Designing a nanobody against an Asp23/Gls24 family protein

The target is an Asp23/Gls24 family envelope stress response protein from the Terrabacteria group, possibly a single domain of it: MVIAPRVLEVITGIAAAKVDGVHSLQNKRVADSWSKTSLNKGVYLETDDEGQVTADIYVYLEYGVNVPAVSMDIQRAVKTAVYNYAEVQVAAVNIHVS

The starting binder is a 126-residue nanobody: QVQLVESGGGLVQAGDSLRLSCAASGRTSSDHLMGWFRQALGKEREFVAVILWSVGLTYYTDSVKGRFTISRDNAKNTVYLQMNSLKPEDTAVYYCARNDDLGTIFFKSEERYDYWGQGTQVTVSS

Predicted starting complex, target first:
């Protein structure tokens, strides 16, 4: 089974977007300015030196949601979707809320 | 170069169903996103649904969830939009779109799609 890294990013982004309470995905902020590289992504996947996959997801949440609860829902949804669709285990899903 | 051709539009009454088809020709290879957008008279084009081709993962705008289903037939290189329980507010030109770069997750944004069909009119009368 061969799944391109870009496909994993899309699976992750769609899974996060489906979670109740998520308004939208956003680019990673770089100080108070924009970087061209960060304008096109809201999901960052990395493999560490030990082969573990980590996801960093940048989101805006709907007004008034329970932030910890929605964040856990995103983590669960992303881990489940990436495993079910790509057979990849994501060791950590880090949620960055504005 | 990819060409997209929609079909299946028409005039129906509220509560009816329609199935749109979008046949792709040309390139046959890379993983991609296929989406449906719609544009009502005097309004901006809006996102309806998307499917990630390789794995069949889908996403829908809130107003069509539970009523519309996007699907694909890999052998025919065709994406479908099954539209059930149609309402007058679903009246629009429906466009099929394709994104090949997969370098972004902003799949709702029309500027992310490289190829577009000509559109097919769906009119829902009350």
């Amino acid at each position: 089974m061969v799944i391109a890294p870009r496909v994993l990013e899309v699976i992750t982004g769609i899974a996060a977007a489906k979670v109740d309470g998520v308004h939208s995905l956003q680019n990673k902020r770089v100080a108070d300015s924009w970087s061209k590289t960060s304008l096109n992504k809201g999901v960052y996947l990395e493999t560490d030196d030990e082969g573990q996959v980590t996801a960093d997801i940048y989101v805006y949440l709907e007004y008034g949601v329970n932030v910890p609860a929605v964040s856990m829902d995103i983590q669960r949804a992303v881990k489940t979707a990436v495993y079910n669709y790509a057979e990849v285990q994501v060791a950590a899903v880090n949620i960055h809320v504005s | 170069q990819v060409q997209l051709v929609e079909s299946g539009g028409g005039l129906v009454q509220a509560g009816d169903s329609l199935r749109l088809s979008c046949a792709a020709s040309g390139r046959t290879s890379s993983d991609h996103l296929m989406g449906w957008f719609r544009q009502a008279l005097g309004k901006e084009r809006e996102f309806v649904a998307v499917i990630l081709w390789s794995v069949g993962l889908t996403y829908y705008t809130d107003s069509v969830k539970g009523r519309f289903t996007i699907s694909r037939d890999n052998a025919k290189n065709t994406v479908y939009l099954q539209m059930n329980s149609l309402k007058p507010e679903d009246t629009a030109v429906y466009y099929c779109a394709r994104n090949d770069d997969l370098g972004t997750i902003f799949f709702k944004s029309e500027e992310r799609y490289d190829y577009w069909g000509q559109g097919t009119q769906v009119t829902v009368s009350s």

Residues are numbered sequentially along each chain, without an antibody numbering scheme. The site centers on a target helix carrying R6, V7, V10, I11, I14, A17 and K18, with Y85 on another helix. The nanobody's CDR1 meets V7, and its CDR2 covers the patch around I11, I14 and Y85. CDR3 stretches from the helix to the strand residues L25 and V43 and the loop around N40.

All structures and outcomes here come from computer prediction, with nothing measured in an assay. Each trial makes one or two replacements in the parent, the best design so far.

Trial 1 makes G103R in CDR3, and predicted affinity rises. The glycine grazes target R6, while the arginine brushes N40 instead. The binder's F107 also gains contact with target A17, so the benefit may come from a shift in the loop. R103 is carried forward.

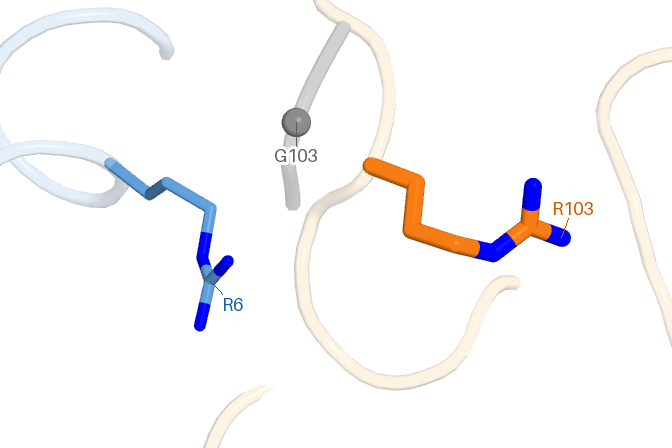
G103R near target R6, with the old side chain gray, the new one orange and target residues blue. These views use one predicted model apiece and draw its polar contacts as dashes; the description keeps to bonds found in a majority of the models.

Trial 2 tries L57E in CDR2, and predicted affinity falls sharply. Leucine rests against target I11, I14 and Y85. Glutamate forms a salt bridge with K18 and a hydrogen bond with Y85, but loses I11, and CDR3 gives up contacts with R6 and K41. The polar bonds probably cannot repay the cost of putting a charge on a greasy patch.

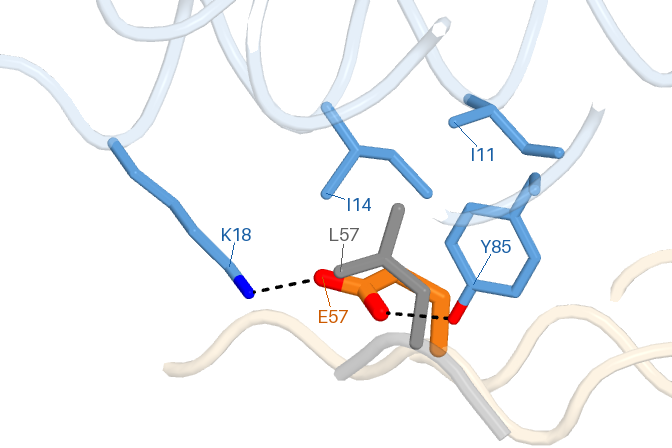
L57E with target I11, I14, K18 and Y85.

Trial 3 combines L57P with I105P in CDR3, a pair expected to hurt. P57 no longer reaches target I11. P105 keeps L25 and G42 and adds K41, but loses E9, V10 and V43. Either proline could be responsible, and neither is kept.

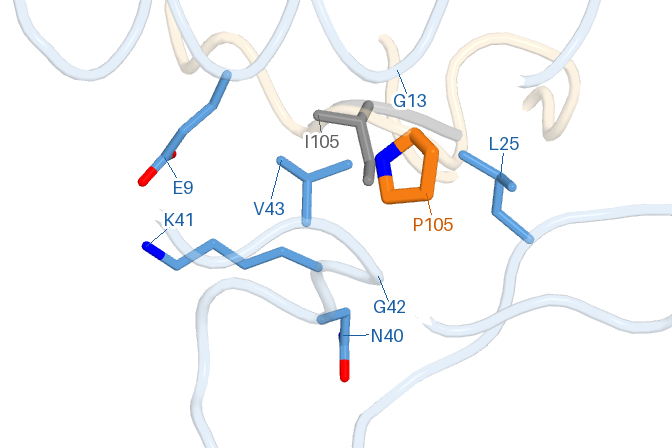
I105P with target E9, L25, K41, G42 and V43.

In trial 4, D31G in CDR1 and R103S leave predicted affinity about level. Glycine only skims target V7, where aspartate rested, and serine lightly touches R6, L39 and N40. A backbone hydrogen bond to R6 passes from binder D101 to L102. Neither old side chain looks essential, though the two effects could cancel. The parent stays.

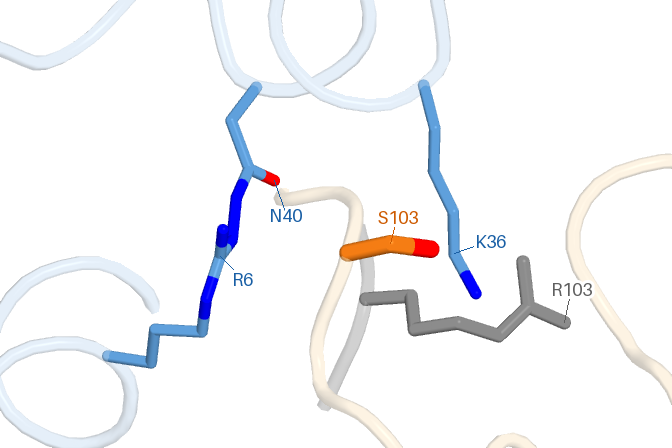
R103S with target R6, K36 and N40.

Trial 5 pairs I105G with R112G, both in CDR3, and the prediction hardly moves. I105's broad contact with target E9, V10, L25, G42 and V43 shrinks to a light touch on L25 and N40, and R112's hydrogen bond to N40 disappears. The contacts do not explain why this costs so little. The pair is not adopted.

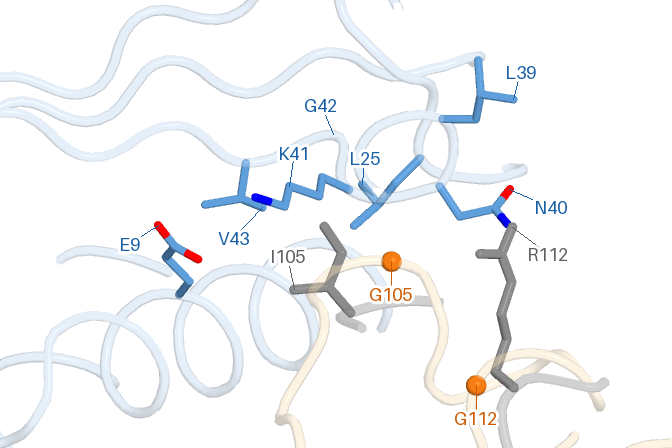
I105G and R112G with target E9, L25, N40 and V43.

Trial 6 puts L33T into CDR1, and predicted affinity drops steeply. Leucine only grazes target V10, yet with threonine the model cannot place the nanobody reliably. L33 may support the binding loops in a way that a small, polar side chain cannot.

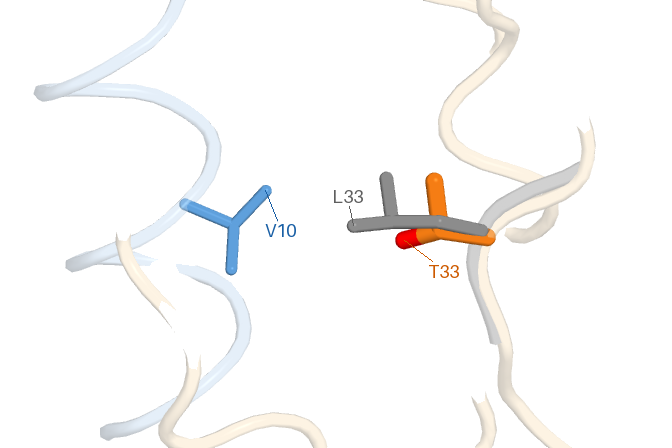
L33T near target V10, with the variant laid onto the parent's pose.

Trial 7 makes L33I together with L102I in CDR3, which is expected to hurt badly. I33 still skims target V10, and I102 still lies against R6, V7 and V10. Binder D101 loses its bond to R6, but it does so in trial 4 as well. Isoleucine branches closer to the backbone than leucine, which may strain either position.

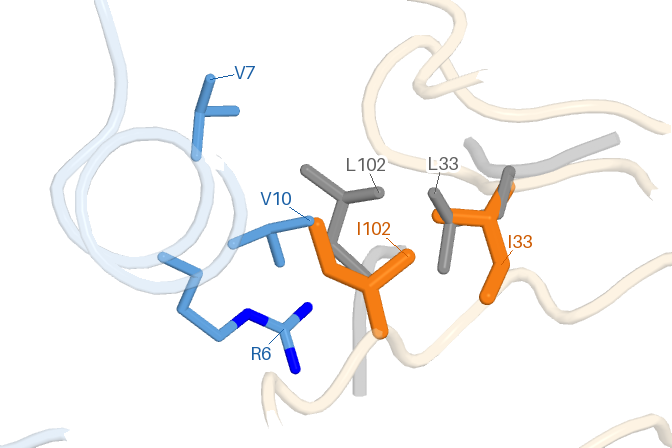
L102I and L33I with target R6, V7 and V10.

With L52W in CDR2 and L102D, trial 8 sees a large fall in predicted affinity. Both leucines sit against target V10, and the variant has no dependable docked structure. Tryptophan may crowd the helix, or aspartate may be a poor partner for its valines; the trial cannot separate the two.

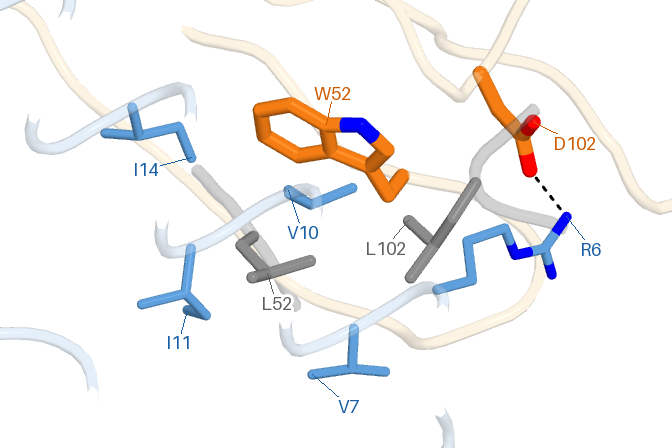
L102D and L52W with target R6, V7, V10, I11 and I14.

Trial 9 tests D31A, and predicted affinity plunges. Aspartate lies against target V7, while the alanine variant cannot be positioned with confidence. Glycine is tolerated here alongside R103S, so simple loss of the acid is an incomplete explanation, and the contacts offer no better one.

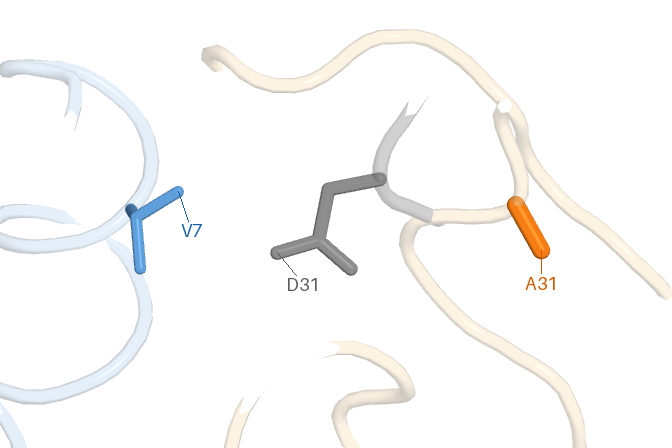
D31A near target V7, with the variant laid onto the parent's pose.

L57K, in trial 10, is expected to hurt greatly. Leucine's fit against target I11, I14 and Y85 gives way to an uncertain binding mode. As with glutamate, a charge probably suits this patch poorly, and nearby K18 may also repel the lysine.

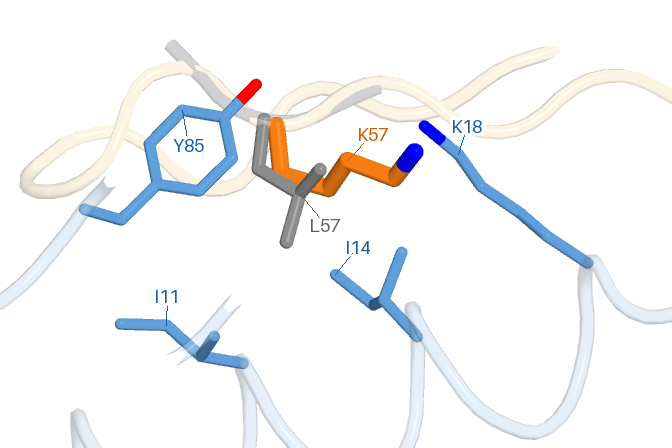
L57K with target I11, I14, K18 and Y85, the variant laid onto the parent's pose.

Trial 11 brings in L57F, and predicted affinity falls a long way. The model finds no reliable placement, although phenylalanine is hydrophobic like leucine. A broad, rigid ring may not fit among target I11, I14 and Y85.

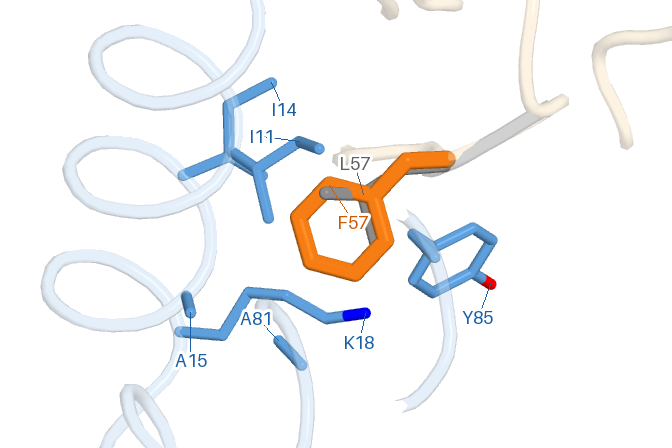
L57F with target I11, I14, A15, A81 and Y85.

Trial 12 makes T104L in CDR3, which lowers predicted affinity. Threonine lightly touches target V10 and N40, whereas leucine brushes only N40. Binder R112 settles closer against N40, and D101 loses its bond to R6. A small, polar residue may better suit this spot beside the target loop. The parent keeps T104.

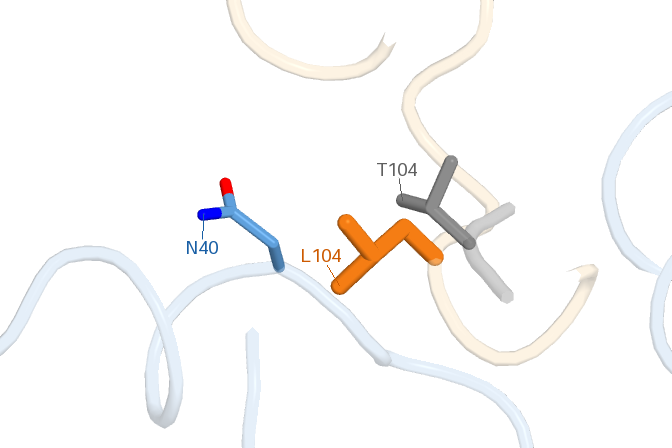
T104L next to target N40.

Trial 13 takes L57P alone, and it is expected to hurt. Proline keeps target I14 and Y85 but falls short of I11, and binder D31 loses its contact with V7. Its compact ring probably covers too little of the patch, which could account for the loss in trial 3.

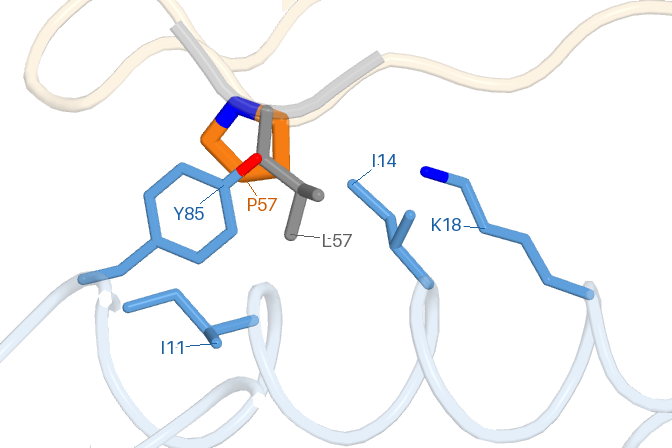
L57P with target I11, I14, K18 and Y85.

In trial 14, S30D in CDR1 joins R112N, and predicted affinity goes up. Position 30 makes no lasting contact either way. N112 only brushes target N40, giving up the arginine's hydrogen bond, while binder T104 gains one to the N40 backbone. Both replacements make the binder less positive, which might suit a site bearing R6, K18 and K41, but neither can be credited alone. Both enter the parent.

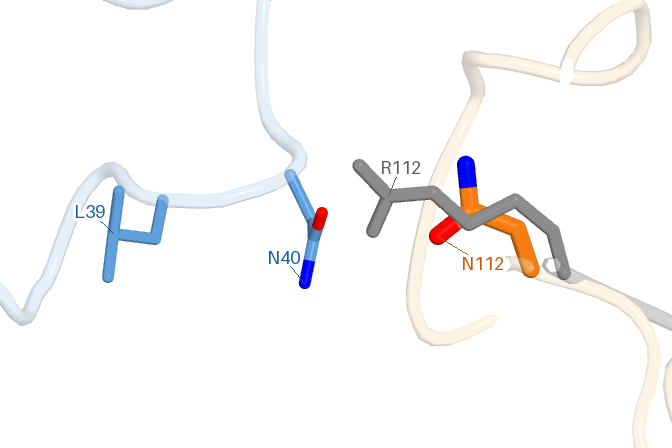
R112N with target L39 and N40.

Trial 15 swaps K108R in CDR3, with little change in predicted affinity. Lysine grazes target H23, and arginine hydrogen bonds to its backbone. A bond at the rim may add little because water competes for the same groups. K108 stays.

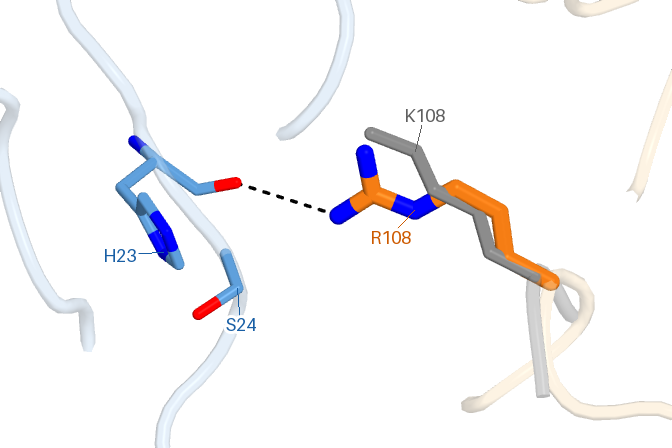
K108R with target H23 and S24.

Trial 16 introduces L57M, which is expected to help. Methionine retains target I11, I14 and Y85 and also reaches A15, although binder T104 loses its bond to N40. A long, flexible, uncharged side chain can plausibly follow this surface where a charge or a ring cannot. M57 is carried forward.

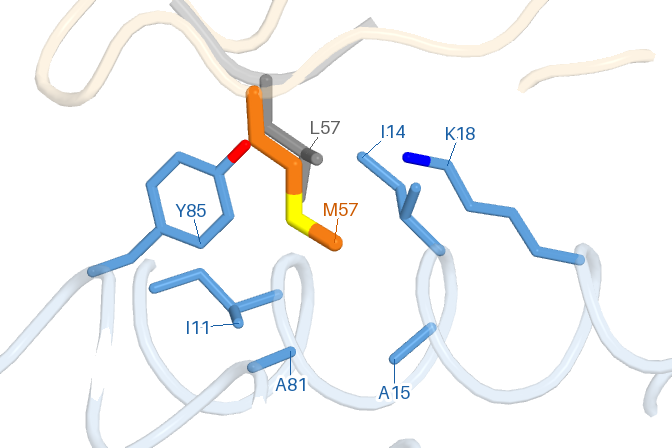
L57M with target I11, I14, A15, A81 and Y85.

For Y59W in CDR2, trial 17 predicts a heavy loss of affinity. Both rings lie against target I14, A17 and K18, so the contacts do not explain the drop. Tryptophan's extra bulk or its lack of a hydroxyl may matter.

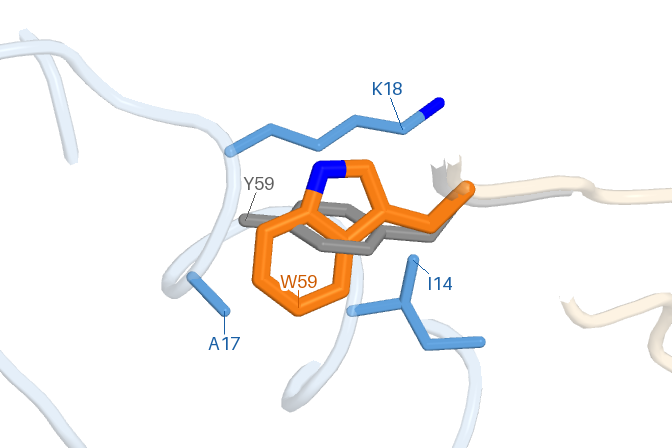
Y59W with target I14, A17 and K18.

Trial 18 makes I105P alone, and predicted affinity is essentially unchanged. Proline keeps target L25 and V43 and adds K41, while giving up E9, V10 and G42. Binder D101 regains its backbone bond to R6. Together with trial 5, this suggests that position 105 is forgiving despite its broad contact. The parent keeps I105.

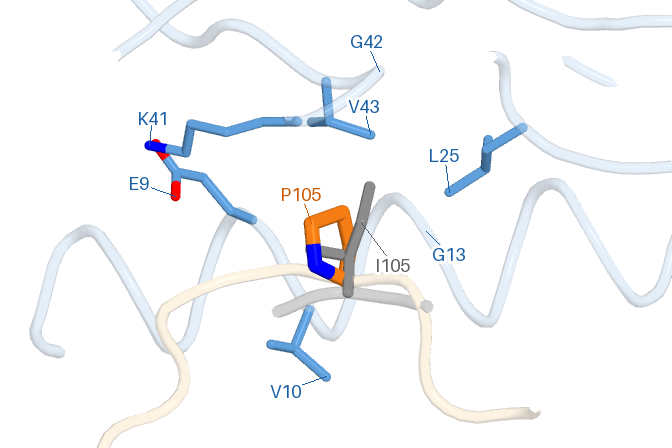
I105P with target E9, V10, L25, K41, G42 and V43.

The best design is the one from trial 16, carrying S30D, L57M, G103R and R112N. Its interface is modelled with confidence, and its predicted affinity is far above that of the start: QVQLVESGGGLVQAGDSLRLSCAASGRTSDDHLMGWFRQALGKEREFVAVILWSVGMTYYTDSVKGRFTISRDNAKNTVYLQMNSLKPEDTAVYYCARNDDLRTIFFKSEENYDYWGQGTQVTVSS

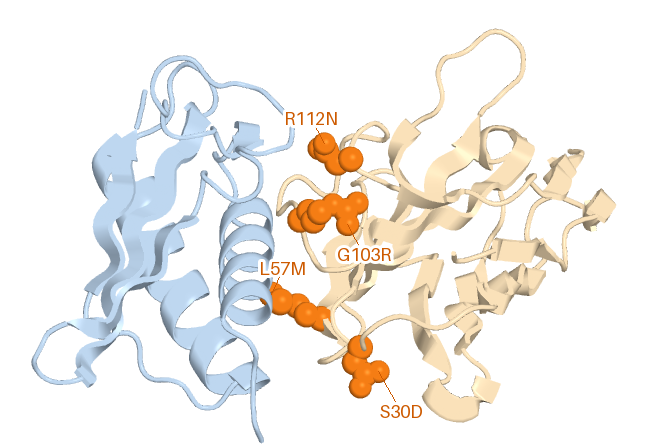
The final complex, with the target pale blue, the binder pale orange and the side chains that differ from the start as orange spheres.

The predictions favor a binder that covers the target's hydrophobic helix face with closely fitted side chains. At binder position 57, facing target I11, I14, A15 and Y85, they prefer methionine, then leucine, and disfavor proline, phenylalanine and either charge. Position 59 favors tyrosine over tryptophan against I14, A17 and K18. Binder V55 and F107, never varied here, add to the cover. Leucines 52 and 102 lie against target V10 and are safest kept, though they were changed only in pairs. L33 is also best left alone, despite its slight contact.

Around the edge, the predictions favor arginine over glycine at binder position 103, threonine over leucine at 104, aspartate over alanine at 31, and D30 with N112 as a pair. Positions 105 and 108 appear to allow more freedom. An added salt bridge or hydrogen bond does not by itself raise predicted affinity, and trading away hydrophobic fit on the helix to get one is expected to hurt.